Client: An exposed leucine on a helix marks the site on this target, a DUF3887 domain-containing protein from Peptoniphilus.

The target sequence is: MKKFKILTLTALVLLLVACGSKTKKMSDEDFNKYQKEAQAAISLVNERKTDEFIDLTEKSLGFKKEILEEGYKNLEKNGKFVEFGDAKGIYEEDKNSGTSYSTILQKVKYEKKDVLFRVSFNKDDKIVGIFFK

My starting nanobody is: EVQLVESGGGVVQPGGSLRLSCAASGFTFSYYPMSWVRQAPGKGPEWVSRINPDGDSTYYADSVKGRFTISRDNSKNTLYLQMNSLRPEDTALYYCARWDYSRAEDDSSSQGTLVTVSS

Co-folded model of the target and the binder:
């Protein structure tokens, strides 16, 4: 059985090593830009401004609000937002299409727990992925 | 657990047609963009097509535009690929994939269905 399986363990805080993905260190210029955009998007999540978050997403994906709303339950357990922590930027490549994405790994401190957000952007600076736990 | 099961492959002559199906379970199918990916013998995977969750936007690789049509039936948790005007270069293992928002990539855990186009 051949599997391209996403690890469903949300406790994995590592960069998920996706089978077939390539990664490269992000340039400082792109990091400065995308970190700001990721933090703005994370602020919308923290404020439960779901429609505003969706406006930042790649429309061709047809992002469903239910994708975020399931994650809200997990975030509520962590208390209020305190501050943004350290962040890293990487370029990733979809192994099937060769499409390059810019991904920010942003630590976010909440009252009870730090959460690692992963926010991915396409070439038009639209969000194509978000993960947090 | 997420399951994707393809069917409808087979052997067909050039110019023929086939319809592939992908039965999904273990997740809310209507929430996710879905894709078809193919892998020809001795080659790496090639993305073929994508359809958004509601089914109203579709996207195709240049190599299949005008010949293939992706569709979905959210009431049956099923993804489809109608393949017309088949060519020998369409010979491949075809599998469906769910968009993985955590990795920003297509995710497939299936075995696929084999399509062979030969005289």
């Amino acid at each position: 059985m051949k599997k391209f399986k996403i690890l469903t363990l949300t406790a994995l805080v590592l960069l998920l090593v996706a089978c077939g993905s390539k990664t490269k260190k992000m340039s400082d210029e792109d990091f400065n830009k995308y970190q700001k955009e990721a933090q703005a998007a994370i602020s919308l999540v923290n404020e439960r401004k779901t429609d505003e978050f969706i406006d930042l997403t790649e429309k061709s994906l047809g992002f469903k609000k239910e994708i975020l709303e399931e994650g809200y339950k997990n975030l509520e357990k962590n208390g209020k937002f305190v501050e943004f922590g350290d962040a890293k930027g990487i370029y990733e490549e979809d192994k099937n299409s060769g499409t390059s994405y810019s991904t920010i790994l942003q630590k976010v401190k909440y009252e009870k727990k730090d959460v690692l957000f992963r926010v991915s952007f396409n070439k038009d600076d639209k969000i194509v992925g978000i993960f947090f736990k | 657990e997420v399951q994707l099961v393809e069917s409808g492959g087979g052997v067909v002559q050039p110019g023929g047609s086939l319809r592939l199906s992908c039965a999904a379970s273990g997740f809310t199918f209507s929430y996710y963009p879905m894709s078809w990916v193919r892998q020809a013998p001795g080659k790496g995977p090639e993305w073929v097509s994508r359809i958004n969750p509601d089914g109203d936007s579709t996207y195709y690789a240049d190599s299949v535009k005008g010949r293939f049509t992706i569709s979905r039936d959210n009431s049956k948790n099923t993804l489809y690929l109608q393949m017309n005007s088949l060519r020998p270069e369409d010979t491949a293992l075809y599998y469906c994939a769910r968009w993985d928002y955590s990795r920003a990539e297509d995710d497939s855990s299936s075995q696929g269905t084999l399509v062979t186009v030969s005289s």

Consultant: Every structure and outcome here is computed rather than measured, with binding predicted from how a model rates the interface. Numbering runs sequentially along each chain, not by an antibody scheme. Both chains have a Y101, so I will specify which is meant.

Client: What does R103G do to the binder?

Consultant: It gives a large predicted loss. Binder R103 sits near target R118, so removing a positive charge might seem helpful, yet the mutant has no reliable bound model. Glycine may make the loop too flexible. The starting design stays.

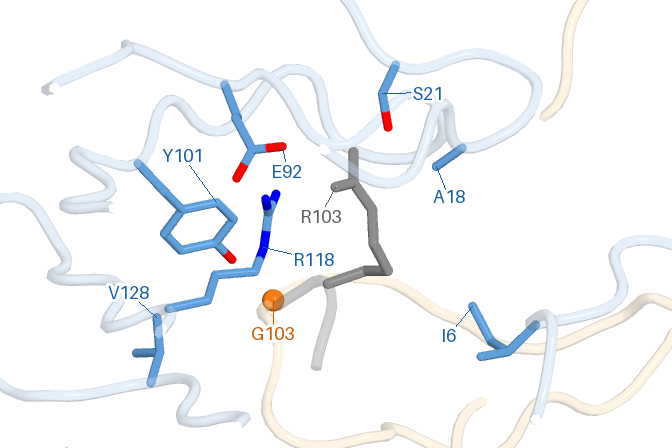
R103G is overlaid on the earlier pose, with the old side chain gray, the new residue orange and target residues, including E92, Y101 and R118, blue. Dashes in these pictures mark polar contacts in a single prediction; the text goes by what most predictions agree on, which may be fewer bonds.

Client: What about S30D?

Consultant: That is expected to reduce affinity, so it is not kept. Serine and aspartate both only graze target K64, while elsewhere binder Y101 loses contact with target G129. The local contacts do not explain the result.

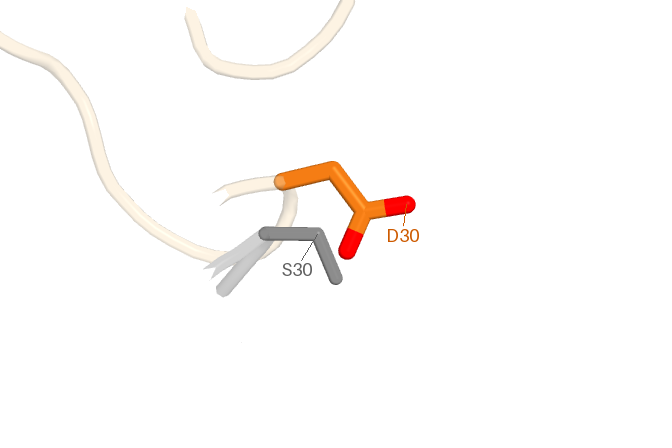
S30D is shown with no target residue close enough to draw.

Client: And D106T?

Consultant: This is a predicted gain. Binder D106 lies near target D94, and neutral threonine probably relieves that repulsion, though it makes no stable contact itself. The binder shifts, and its R103 now forms a salt bridge with target D94, rests against target Y101 and hydrogen bonds through its backbone to target R118. Binder A104 loses contact with target V128. This mutant becomes the best design so far.

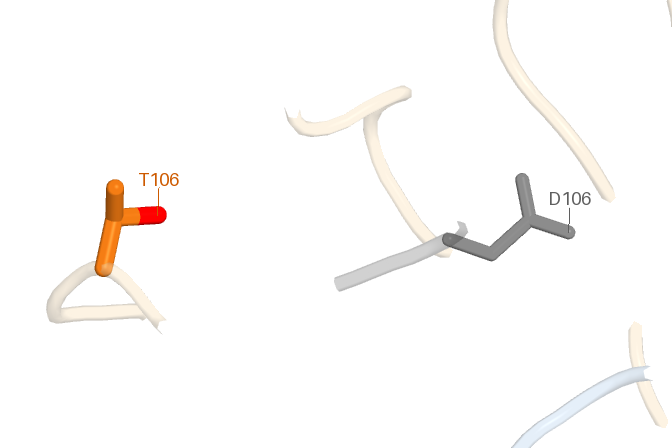
D106T is shown with the earlier binder overlaid on the new pose and no target residue near enough to draw.

Client: How does Y101I/A104Y compare with that?

Consultant: It is expected to reduce affinity sharply. Binder Y101 lies against target F63 and I67 and shares a backbone hydrogen bond with target I130, while binder A104 just brushes target R118. With both replaced, no convincing complex emerges. Either the lost ring or the added bulk could be responsible, and neither change is kept.

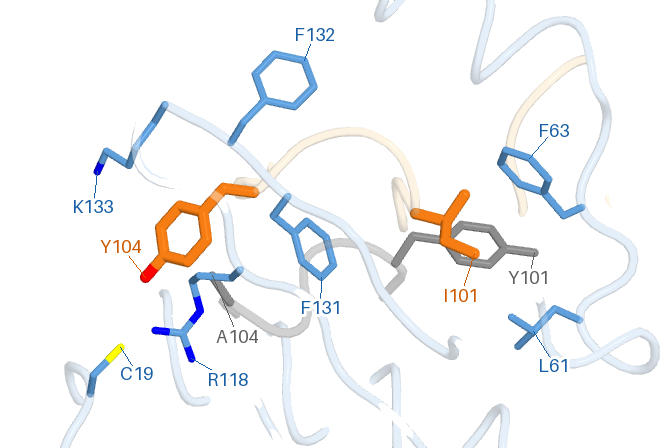
Y101I/A104Y is shown with target residues including L61, F63, R118 and F131.

Client: What happens with D54T?

Consultant: A large loss is predicted. Binder D54 forms a salt bridge with target K64, whereas threonine finds no lasting partner. The binder shifts and picks up some packing, but its R103 loses its contacts with target D94, Y101 and R118. The same substitution thus has opposite outcomes at binder positions 54 and 106, plausibly because one aspartate faces a lysine and the other faces an acid. Binder D54 stays.

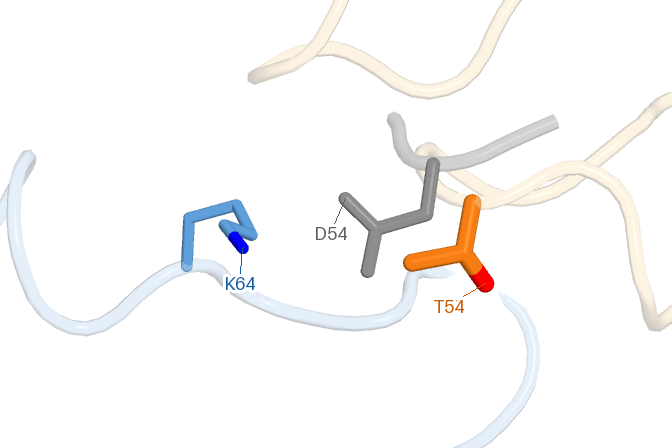
D54T is shown beside target K64.

Client: How does S102F fare?

Consultant: It brings a large predicted loss and is set aside. Binder S102 touches target F131 and hydrogen bonds through its backbone to target R118. With phenylalanine, the binder cannot be placed with confidence. The ring may be too big for a spot where the backbone approaches the target so closely.

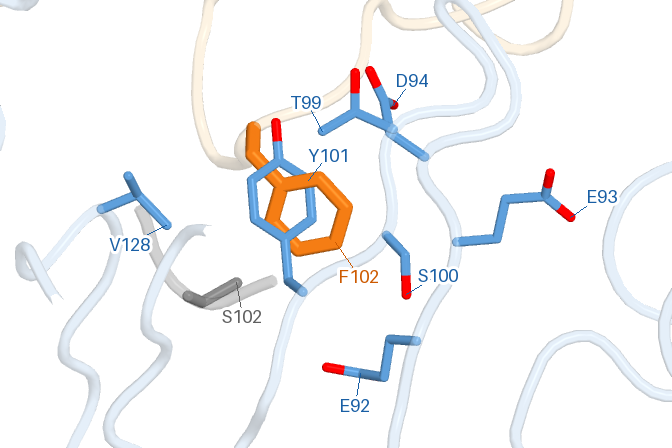
S102F is overlaid on the earlier pose, with target residues including E92, D94, Y101 and V128.

Client: And the pair P33D/W99P?

Consultant: Affinity is expected to fall steeply. Binder P33 and W99 both cover target L61, and the tryptophan also hydrogen bonds to the backbone of target V128. The mutant has no dependable binding mode. A charge beside leucine and the removal of a broad ring are both plausible causes, but their effects cannot be separated here. Both original residues stay.

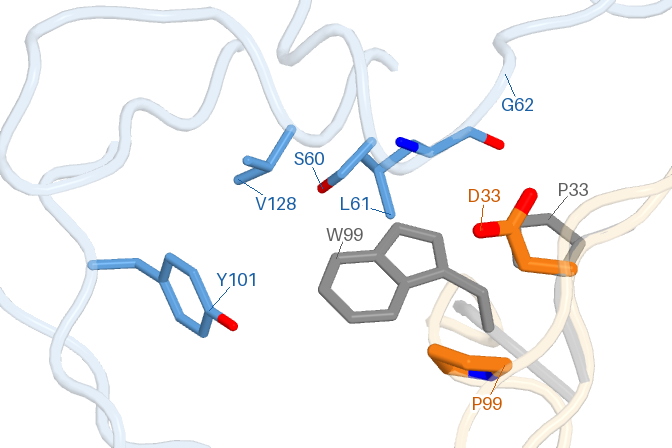
P33D/W99P is overlaid on the earlier pose, with target S60, L61, G62, Y101 and V128.

Client: What do you make of Y59L/E105G?

Consultant: Together they are expected to enhance affinity. Binder Y59 rests on target S60, which leucine hardly reaches. Binder E105 skims target K95, while glycine skims target D94 and Y101. Elsewhere, binder R50 gains a salt bridge with target E58, binder A104 meets target Y101, and the backbone of binder T106 hydrogen bonds to target D94. Binder R103 gives up its salt bridge and its packing against target Y101 and S120.

Shedding another acid near target D94 may help the loop settle, but neither change can be credited alone. Both join D106T in the best design so far.

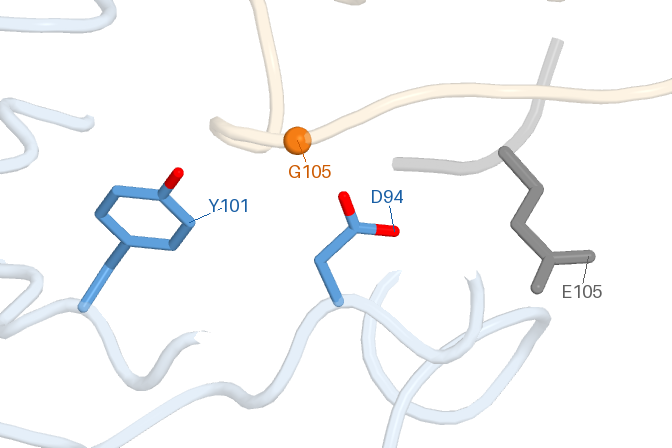
E105G is shown near target D94 and Y101, with the earlier binder overlaid on the new pose.

Client: What is the effect of Y101G?

Consultant: The predicted loss is large. Glycine removes the binder ring that lies against target F63 and I67, and no trustworthy pose remains. Since glycine could in principle still make the backbone hydrogen bond to target I130, the side chain seems necessary to hold this segment in place. The tyrosine stays.

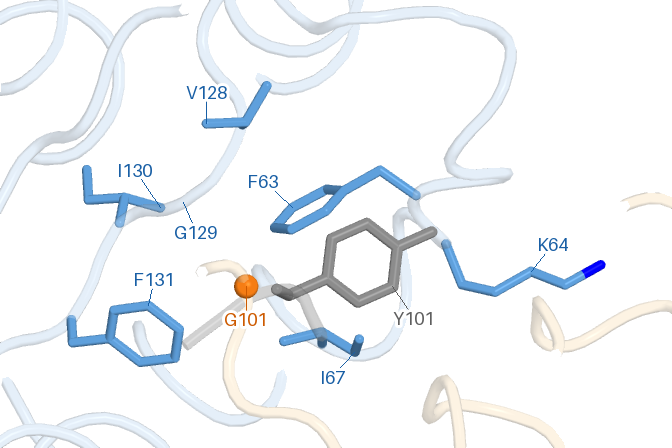
Y101G is shown with target residues including F63, I67, G129 and I130.

Client: How about A104Q?

Consultant: This is expected to reduce affinity greatly. Binder A104 tucks against target Y101 and V128. Glutamine contacts target R118 instead, and binder T106 loses its hydrogen bonds to target D94. The space appears to suit a methyl group better than a long polar side chain, so alanine is retained.

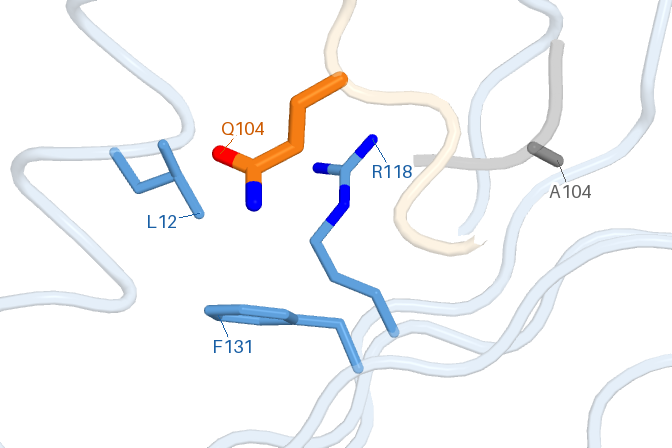
A104Q is shown with target L12, R118 and F131, with the earlier binder overlaid on the new pose.

Client: And W99M?

Consultant: It comes out as a large predicted loss. Binder W99 spans target L61, Y101 and V128 and hydrogen bonds to that valine's backbone. Methionine holds no consistent contact, the pose moves, and binder S102 loses its bond to target R118. Hydrophobicity alone seems insufficient without tryptophan's flat ring and hydrogen bond donor. The change is dropped.

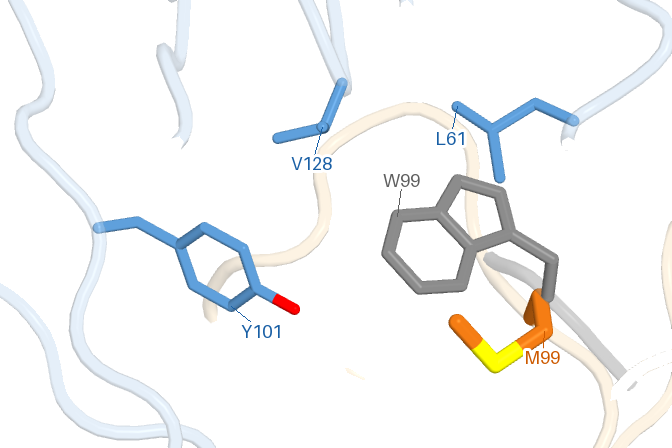
W99M is shown with target L61, Y101 and V128.

Client: What does Y32L do?

Consultant: A gain is predicted. Binder Y32 leans on target I67, which leucine touches only lightly. Meanwhile, binder Y101 gains contact with target V128, and binder R50 loses its salt bridge with target E58. The smaller residue may let the neighbouring loop seat better, though the contacts leave that uncertain. Y32L is added to the best design so far.

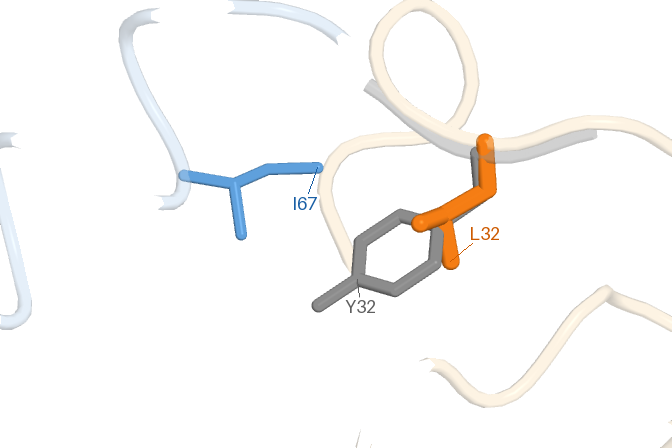
Y32L is shown beside target I67.

Client: What about W99L/G105Y?

Consultant: The pair is expected to reduce affinity severely, and neither change is kept. It removes the tryptophan that bridges target L61, Y101 and V128, and puts a ring where glycine skims target D94 and Y101. No credible bound arrangement results. Given W99M, losing tryptophan could be enough, so the effect of G105Y alone is unknown.

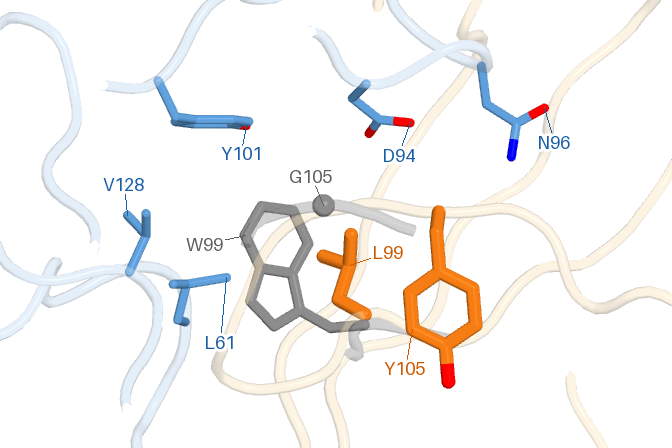
W99L/G105Y is overlaid on the earlier pose, with target L61, D94, N96, Y101 and V128.

Client: How does Y101F compare?

Consultant: It gives a large predicted loss. Phenylalanine keeps the contacts with target F63 and I67 and the backbone bond to target I130, but trades target V128 and G129 for L61. Binder W47 loses its backbone hydrogen bond with target N96, although binder R50 regains target E58. The hydroxyl may help position the ring, but no specific bond to it accounts for so large an effect. Tyrosine remains.

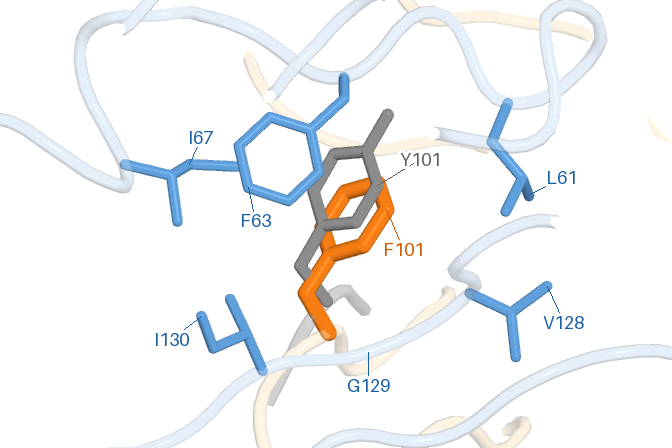
Y101F is shown with target L61, F63, I67, V128, G129 and I130.

Client: And R50L?

Consultant: Predicted affinity drops sharply. Binder R50 hydrogen bonds to target S60 and lies against target L61, whereas the mutant has no well-defined placement. Leucine cannot make that bond and probably lacks arginine's reach, so arginine stays.

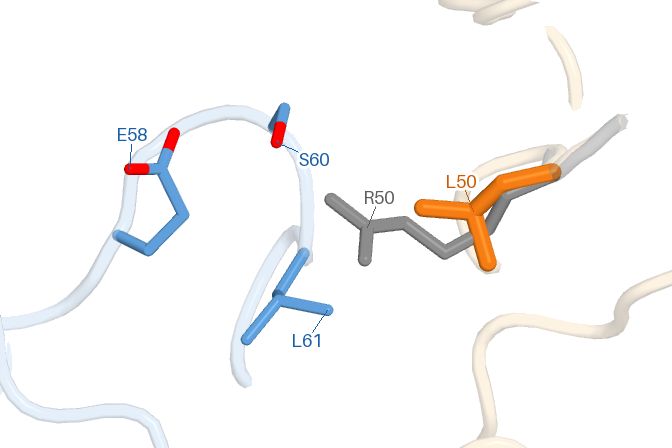
R50L is overlaid on the earlier pose, with target E58, S60 and L61.

Client: Which design is best overall?

Consultant: The one carrying Y32L/Y59L/E105G/D106T, with a large predicted gain over the start and a confidently modelled interface.

Its sequence is: EVQLVESGGGVVQPGGSLRLSCAASGFTFSYLPMSWVRQAPGKGPEWVSRINPDGDSTLYADSVKGRFTISRDNSKNTLYLQMNSLRPEDTALYYCARWDYSRAGTDSSSQGTLVTVSS

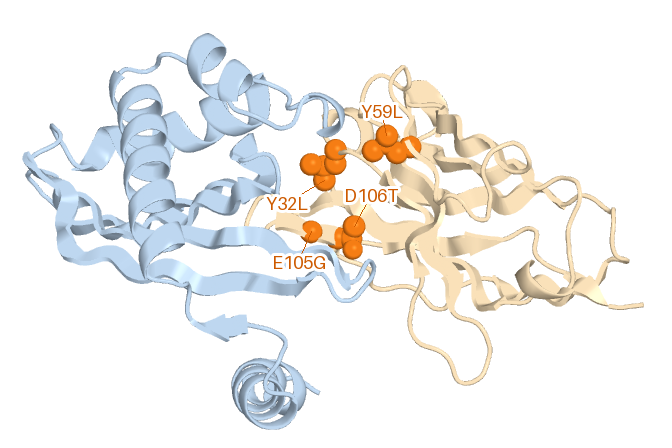
The whole complex is shown with the target pale blue, the binder pale orange and the side chains that differ from the start as orange spheres.

Client: So what does this target want from a binder?

Consultant: The predictions favor two aromatic anchors on the binder: W99 across target L61, Y101 and V128, and Y101 against target F63 and I67, with its backbone bonded to target I130. Around them, they favor an acid at binder position 54 facing target K64, and arginine at binder position 50 reaching target S60. The binder's framework also surrounds target N96 with V37, P45, W47 and Y95, though no mutant tests those positions.

In the binder's long loop, the predictions favor small residues at 102 and 104, arginine over glycine at 103, and neutral threonine at 106. They also prefer leucine at binder position 32, and L59 and G105 as a pair. They argue against an acid close to target D94, aspartate at binder position 30, bulk at binder positions 102 and 104, and replacing either aromatic anchor, even with something as similar as phenylalanine for tyrosine.